# Substitutions in a minibinder against a Nitratireductor GntR family regulator

The target, a GntR family transcriptional regulator from Nitratireductor sp. (possibly one domain of it): MVRHPHCNQFAVVLGRAAIERQSARILAAHASPQIIDALRNTVSTEENISSPSVDAYFRANRAIHRKMVELSDNRYLIEMFDNIWNRAVSYNLFATIANVDLAQSFGDHMRLVDAIESGNPSIALEAVVDHITHGFDLQIKGLETRS

The 92-residue starting binder: SISLREFARMSDDEALAEIERRAEQLIREMERNGGEVDYRAQKHLAGLIALHFDPDTILALFQIAEDHDDDFVEFLRAIVEIAREARERRRQ

Modelled complex:
Amino acid sequence: MVRHPHCNQFAVVLGRAAIERQSARILAAHASPQIIDALRNTVSTEENISSPSVDAYFRANRAIHRKMVELSDNRYLIEMFDNIWNRAVSYNLFATIANVDLAQSFGDHMRLVDAIESGNPSIALEAVVDHITHGFDLQIKGLETRS
Amino acid sequence: SISLREFARMSDDEALAEIERRAEQLIREMERNGGEVDYRAQKHLAGLIALHFDPDTILALFQIAEDHDDDFVEFLRAIVEIAREARERRRQ
């Protein structure tokens, strides 16, 4: 059996990182405490799900990341975000995560908010890229276990 | 594991060279192992690209991914060529 990633999985990870890292840098450099609190509240609200389905995890994850991009107040980044995430849906890429622990993935979002709150754009950028590449790791692990 | 912090500290010129080298290595491993590649090597390449390719270049990779219909070797070859071209432009 030949195991290889789909090109679309790789491309979506790259696209998310390219857009979301910019929003994280902007927020770390410029966001008020009120904006940081809005993001933290979104994380808390979206992660308050009892026994979520994979689809519920995906929607919550998308909502959290979209809120970060929205708060950076750049219409190009929002439009690009939606384009990339809509491609992920049409490629059905999230389904490969169904056999991994999604609760650990949720736990990472507060660490992302903390990195943005640090006020250091480089720390925030690295945290976003690390978070997104961890999600890619989970997708690849899901592919390994399906066969 | 090698941290993304190490990759982030690279200059863009160093990172582009490393992207080219790692993408070529993945191609050779896929050809040698019947399409099977180490997942950490894939993660590291993705991290380097995510940190160092500009957004327009990354968005162009979406089109290339669609055009190759899950042919990951051809996708990796495109990454190699993009990294080479980007390095050449920086020298000019």

The site spanned the target's N-terminal loop, the helix carrying Phe10, Leu14 and Arg21, and helical patches around Arg87 and Val129. All structures here were modeled, so read every binding effect as a prediction rather than a measurement. Substitutions always belong to the binder, and "the parent" is the best design up to that point.

## Leu45Ala, Asp54Ser, Glu66Lys

The first mutant had alanine in place of Leu45, serine in place of Asp54 and lysine in place of Glu66. The originals respectively touched the target's Phe10, grazed Arg21 and salt-bridged Arg87. Predicted interaction was strongly disfavored, and the binder could not be placed reliably. Lost hydrophobic bulk and lysine facing arginine were both plausible causes.

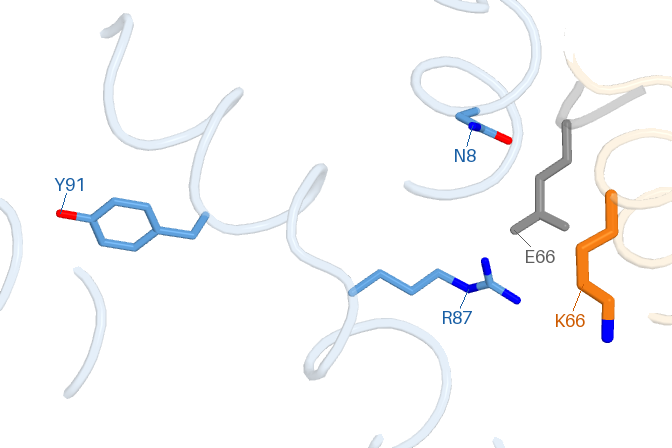
Glu66Lys near target Asn8, Arg87 and Tyr91, with the old side chain gray, the new one orange and target residues blue. These views use one predicted model apiece and draw its polar contacts as dashes; the text follows the consensus of the predictions, so the two can differ.

## Leu45Val, Phe72Ile

Valine went in place of Leu45 and isoleucine in place of Phe72, both neighbors of the target's Phe10. The model suggested weaker binding and gave no dependable pose. Smaller, beta-branched residues may have covered that ring poorly.

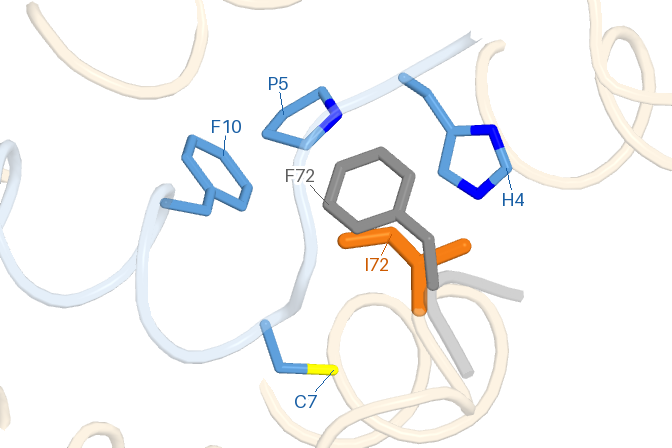
Phe72Ile near target His4, Pro5, Cys7 and Phe10.

## Gly35Ala, Ala65Gln

This mutant carried alanine in place of Gly35, which skimmed the target's His4, and glutamine in place of Ala65, which skimmed Cys7 and Ala11. It showed poorer predicted binding. Gln65 hydrogen-bonded to the target's Asn8, but binder Phe75 lost Cys7, so the longer side chain may have disturbed nearby packing.

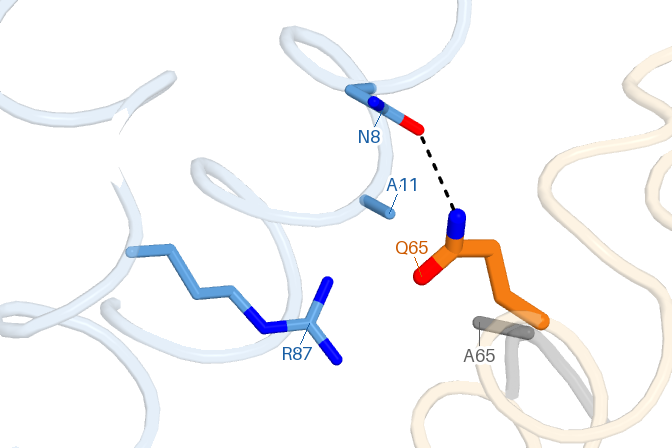
Ala65Gln near target Asn8, Ala11 and Arg87, with the old binder overlaid on the new pose.

## Lys43Arg, Phe62Tyr

Arginine went in place of Lys43, which salt-bridged the target's Asp137, and tyrosine in place of Phe62, which lay against Ala11, Ile84 and Arg87. Predicted affinity rose, making this the parent. Arg43 bridged both Asp130 and Asp137 on the target, while Tyr62 kept the ring contacts and added hydrogen bonds to Asn83 and the Arg87 backbone. Either set of added polar contacts could explain the gain.

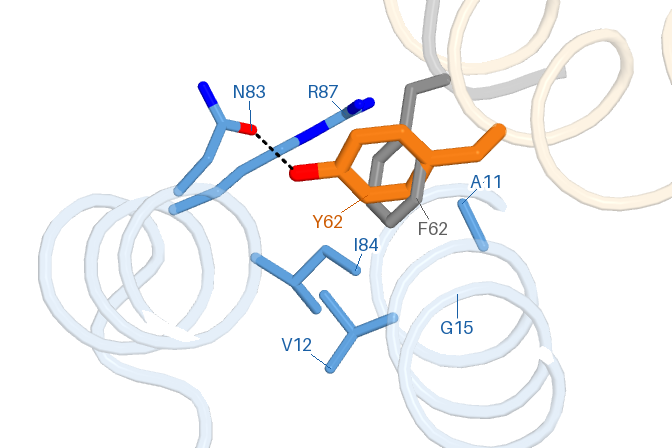
Phe62Tyr near target Ala11, Asn83, Ile84 and Arg87.

## Gln42Arg, Phe53Tyr, Phe72Trp

Here arginine stood in place of Gln42, tyrosine in place of Phe53 and tryptophan in place of Phe72. The originals respectively met the target's Phe136, Arg21 (through the backbone), and Cys7 and Phe10. Modeled association was less favorable than the parent's. Arg42 and Trp72 hydrogen-bonded to the target's N-terminal loop, but binder Tyr62 lost its bond to Asn83. The added bulk may have shifted the fit.

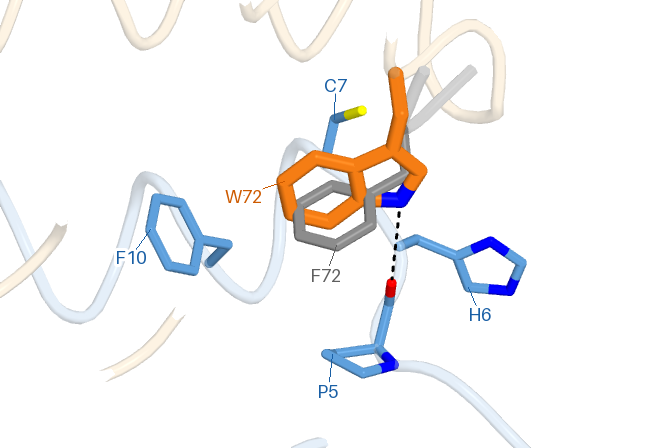
Phe72Trp near target Pro5, Cys7 and Phe10.

## Phe72Val

With valine alone in place of Phe72, the ring against the target's Cys7 and Phe10 was gone. Predicted binding deteriorated. Of those partners, Val72 reached only Cys7, and was probably too short to fill the space.

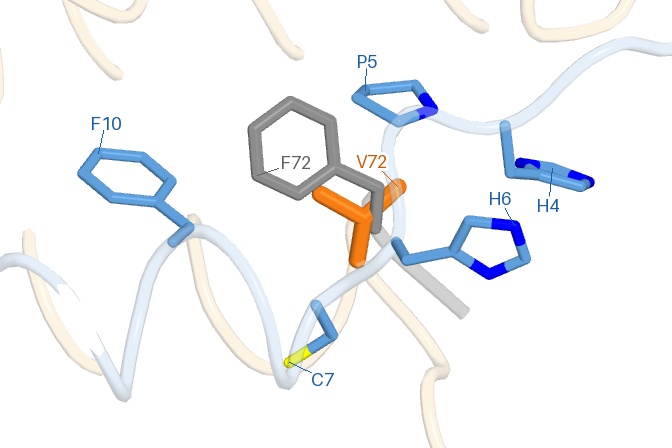
Phe72Val near target Pro5, Cys7 and Phe10.

## Ile58Val, Phe75Met

Valine went in place of Ile58, which touched the target's Leu14 and Ala18, and methionine in place of Phe75, which touched Cys7 and Phe10. Interaction was predicted to be much less favorable. Val58 kept both partners, but Met75 lost Cys7 and binder Glu66 packed less against Arg87. Thinner hydrophobic packing was a possible cause.

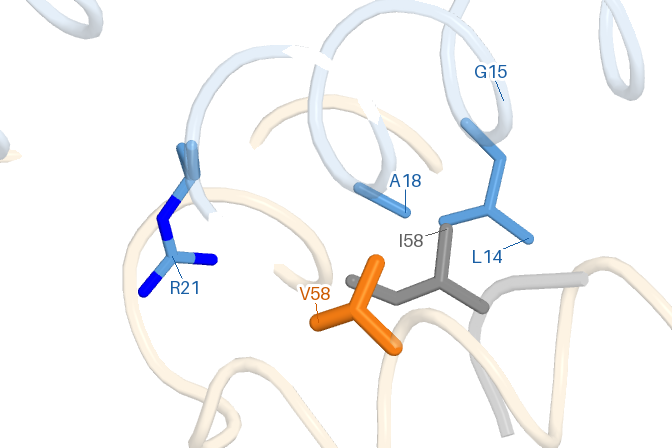
Ile58Val near target Leu14, Ala18 and Arg21.

## Leu51Tyr

This mutant put tyrosine in place of Leu51, a neighbor of the target's Val129. It was expected to bind far worse. Tyr51 additionally reached the target's Leu125 and Glu126, yet binder Leu4 lost Val129 and Asp130. The ring probably crowded it away.

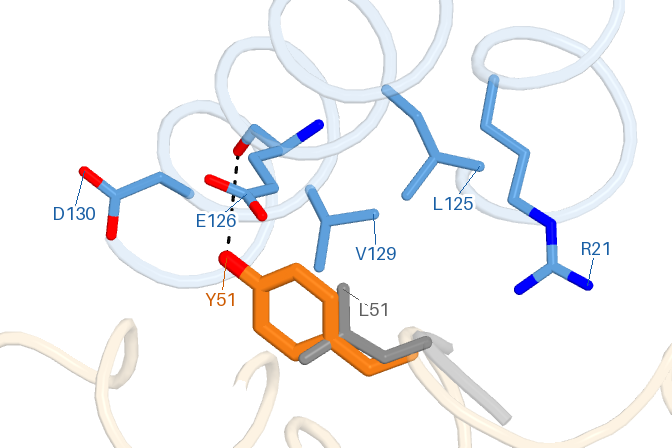
Leu51Tyr near target Leu125, Glu126, Val129 and Asp130.

## Ala50Met

Methionine went in place of Ala50, which touched the target's Val129 and made a backbone hydrogen bond to Arg21. The mutant showed far better predicted binding and became the parent. Met50 kept both contacts and reached the target's Val13, Leu14, Ala17 and Ile132. Its flexible chain apparently filled a hydrophobic pocket between two helices that alanine had left vacant.

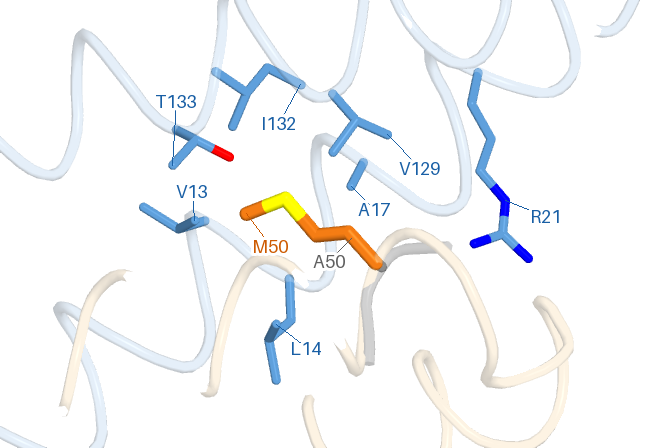
Ala50Met among target Val13, Leu14, Ala17, Val129 and Ile132.

## Tyr39Met

Next came methionine in place of Tyr39, which rested on the target's Ile140 and Glu144. Computed affinity fell. Met39 kept both partners and binder Ala65 lost Cys7, leaving no clear local explanation.

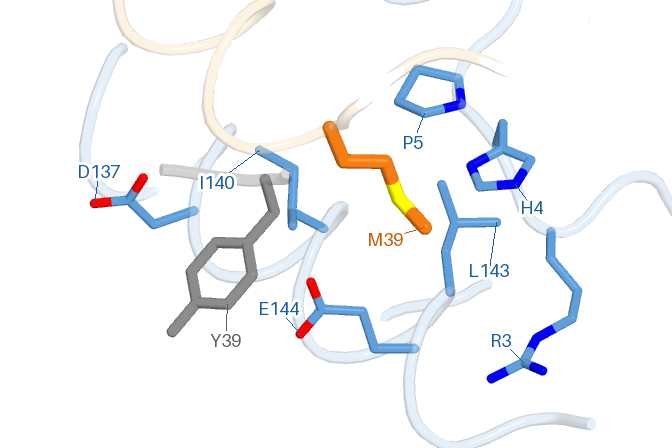
Tyr39Met near target Asp137, Ile140, Leu143 and Glu144.

## Ile49Ser

Serine in place of Ile49 changed a side chain lying against the target's Leu14. Predicted association was strongly disfavored relative to the parent. Ser49 only brushed Leu14 and Arg21, and several contacts elsewhere disappeared. A small polar residue likely left this hydrophobic surface poorly covered.

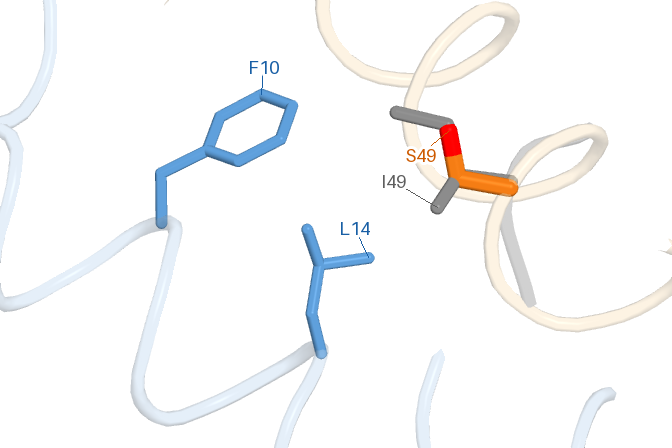
Ile49Ser near target Phe10 and Leu14.

## Asp54Pro, Asp70Gly, Phe72Leu

This mutant had proline in place of Asp54, glycine in place of Asp70 and leucine in place of Phe72. Asp54 had grazed the target's Arg21, Asp70 had no stable partner, and Phe72 touched Cys7 and Phe10. Modeled binding improved, and all three were carried forward. Gly70 and Leu72 made backbone-to-backbone hydrogen bonds with the target's Cys7 and Pro5 respectively, and Leu72 nestled against both. Glycine's flexibility may have allowed this pairing, though no substitution was tested alone.

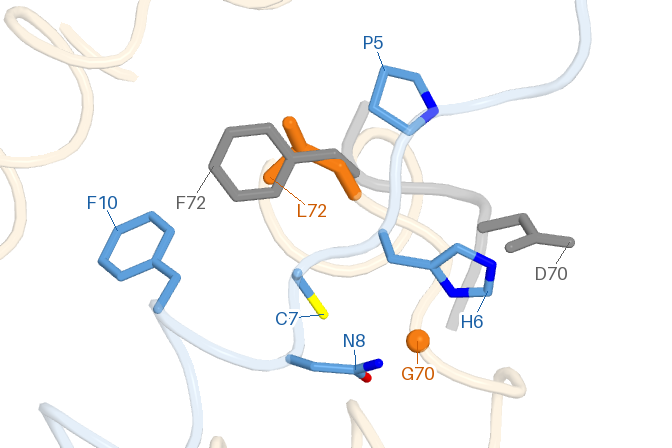
Phe72Leu and Asp70Gly near target Pro5, His6 and Cys7.

## Leu4Phe, Glu36Gly, Tyr39Pro

Phenylalanine went in place of Leu4, glycine in place of Glu36 and proline in place of Tyr39. Leu4 had touched the target's Val129, Asp130 and Thr133, Tyr39 had touched Ile140 and Leu143, and Glu36 had no lasting contact. Predicted interaction was heavily disfavored. Phe4 made only glancing contact, and binder Arg43 lost Phe136 and Ile140. A poorly fitting ring or a proline-altered helix could have been responsible.

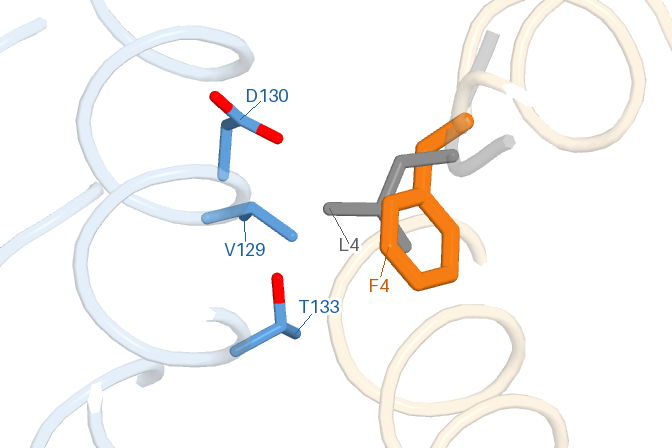
Leu4Phe near target Val129, Asp130 and Thr133.

## Gln42Lys, Met50Phe, Pro55Asp

Here lysine stood in place of Gln42, phenylalanine in place of Met50 and aspartate in place of Pro55. The originals respectively touched the target's Phe10, filled the pocket by Val13 and skimmed Arg21. The model suggested much weaker binding. Asp55 salt-bridged the target's Arg21 and Arg25, but Phe50 missed Val13 and binder Leu51 lost Val129. The rigid ring may have suited the pocket less well.

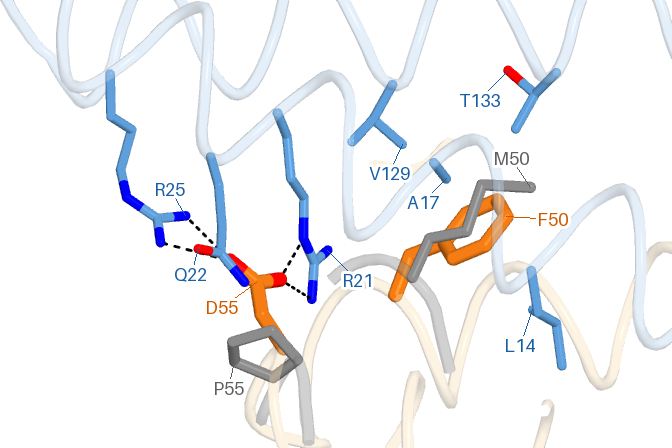
Met50Phe and Pro55Asp near target Leu14, Arg21, Arg25 and Val129.

## Gln42Ala

Alanine went in place of Gln42, which lay against the target's Phe10. This mutant showed poorer computed binding. Ala42 hardly reached the ring, and binder Leu72 lost its backbone bond to Pro5, suggesting that glutamine helped support this corner.

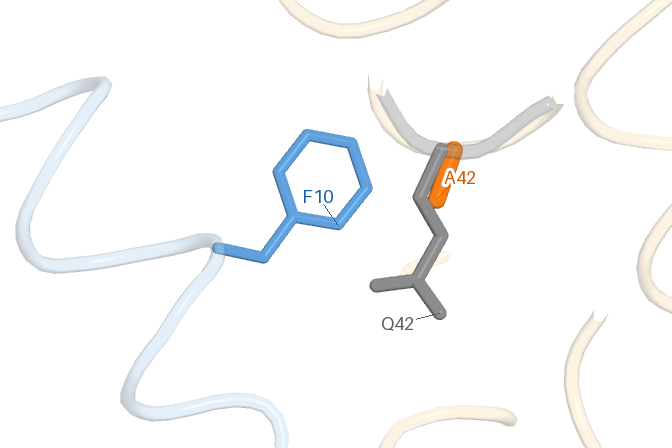
Gln42Ala beside target Phe10.

## Ile49Ser, Leu72Met

Serine in place of Ile49, beside the target's Leu14, was paired with methionine in place of Leu72, beside Pro5 and Cys7. Predicted affinity fell sharply. Ser49 still touched Leu14, and Met72 kept the backbone bond while trading Pro5 packing for Phe10. Serine was the likelier cause, given its earlier result alone.

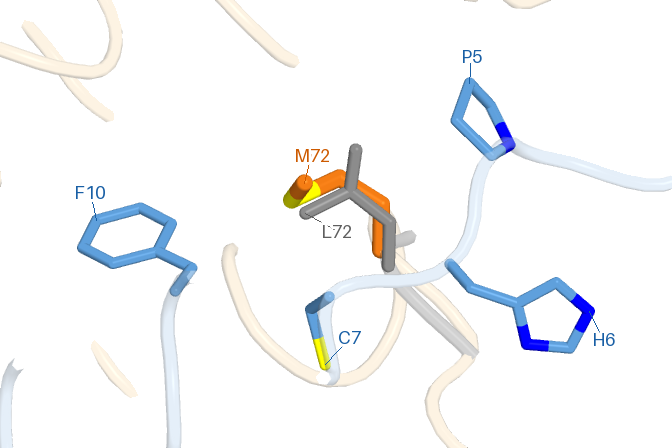
Leu72Met near target Pro5, Cys7 and Phe10.

## Arg9Ala, Ile58Met, Ala65Gly

This mutant carried alanine in place of Arg9, methionine in place of Ile58 and glycine in place of Ala65. Arg9 had no steady partner, Ile58 touched the target's Leu14 and Ala18, and Ala65 grazed Cys7, Ala11 and Arg87. Predicted association was on par with the parent, which was retained. Met58 added the target's Ala17 and Arg21, while binder Arg43 lost Phe136 and Ile140, so gains and losses may have canceled.

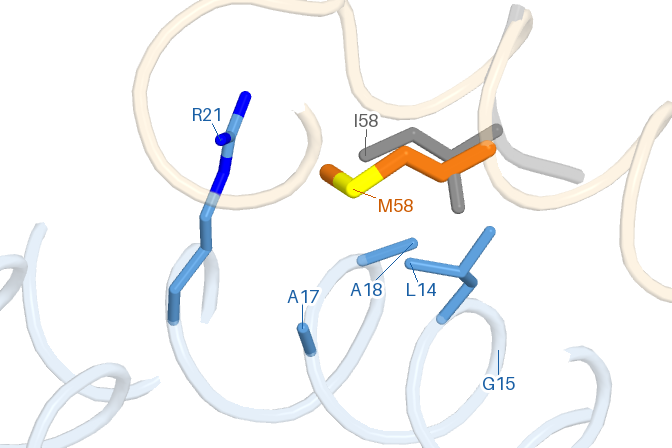
Ile58Met near target Leu14, Ala17, Ala18 and Arg21.

## The resulting design

The best design combined Lys43Arg, Ala50Met, Asp54Pro, Phe62Tyr, Asp70Gly and Phe72Leu. It had a confidently modeled interface and was predicted to bind far better than the start.

Its sequence: SISLREFARMSDDEALAEIERRAEQLIREMERNGGEVDYRAQRHLAGLIMLHFPPDTILALYQIAEDHDGDLVEFLRAIVEIAREARERRRQ

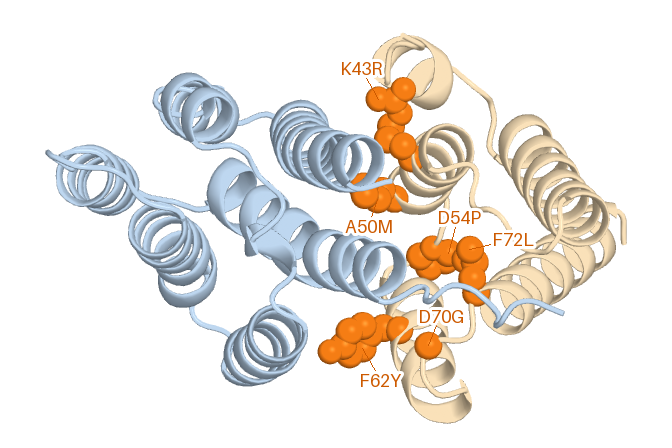
The final complex, with the target pale blue, the binder pale orange and the substituted side chains as orange spheres.

## What this target wants

The predictions favored hydrophobic coverage of the target's Phe10, Leu14 and Val129. Single substitutions gave the clearest guidance on binder positions: flexible methionine at 50, hydrophobic isoleucine at 49, leucine over tyrosine at 51, tyrosine over methionine at 39 and glutamine over alanine at 42. Binder Leu4, Leu45, Ile58 and Phe75 supplied further packing.

Around that core, the models favored binder Arg43 facing the target's Asp137, Tyr62 by Asn83, Glu66 opposite Arg87, and Gly70 and Leu72 pairing with the N-terminal loop, though these were only tested in combinations. They argued against small or polar residues on the hydrophobic patch, valine at 72, and bulky rings that displace neighbors, even when those rings add hydrogen bonds.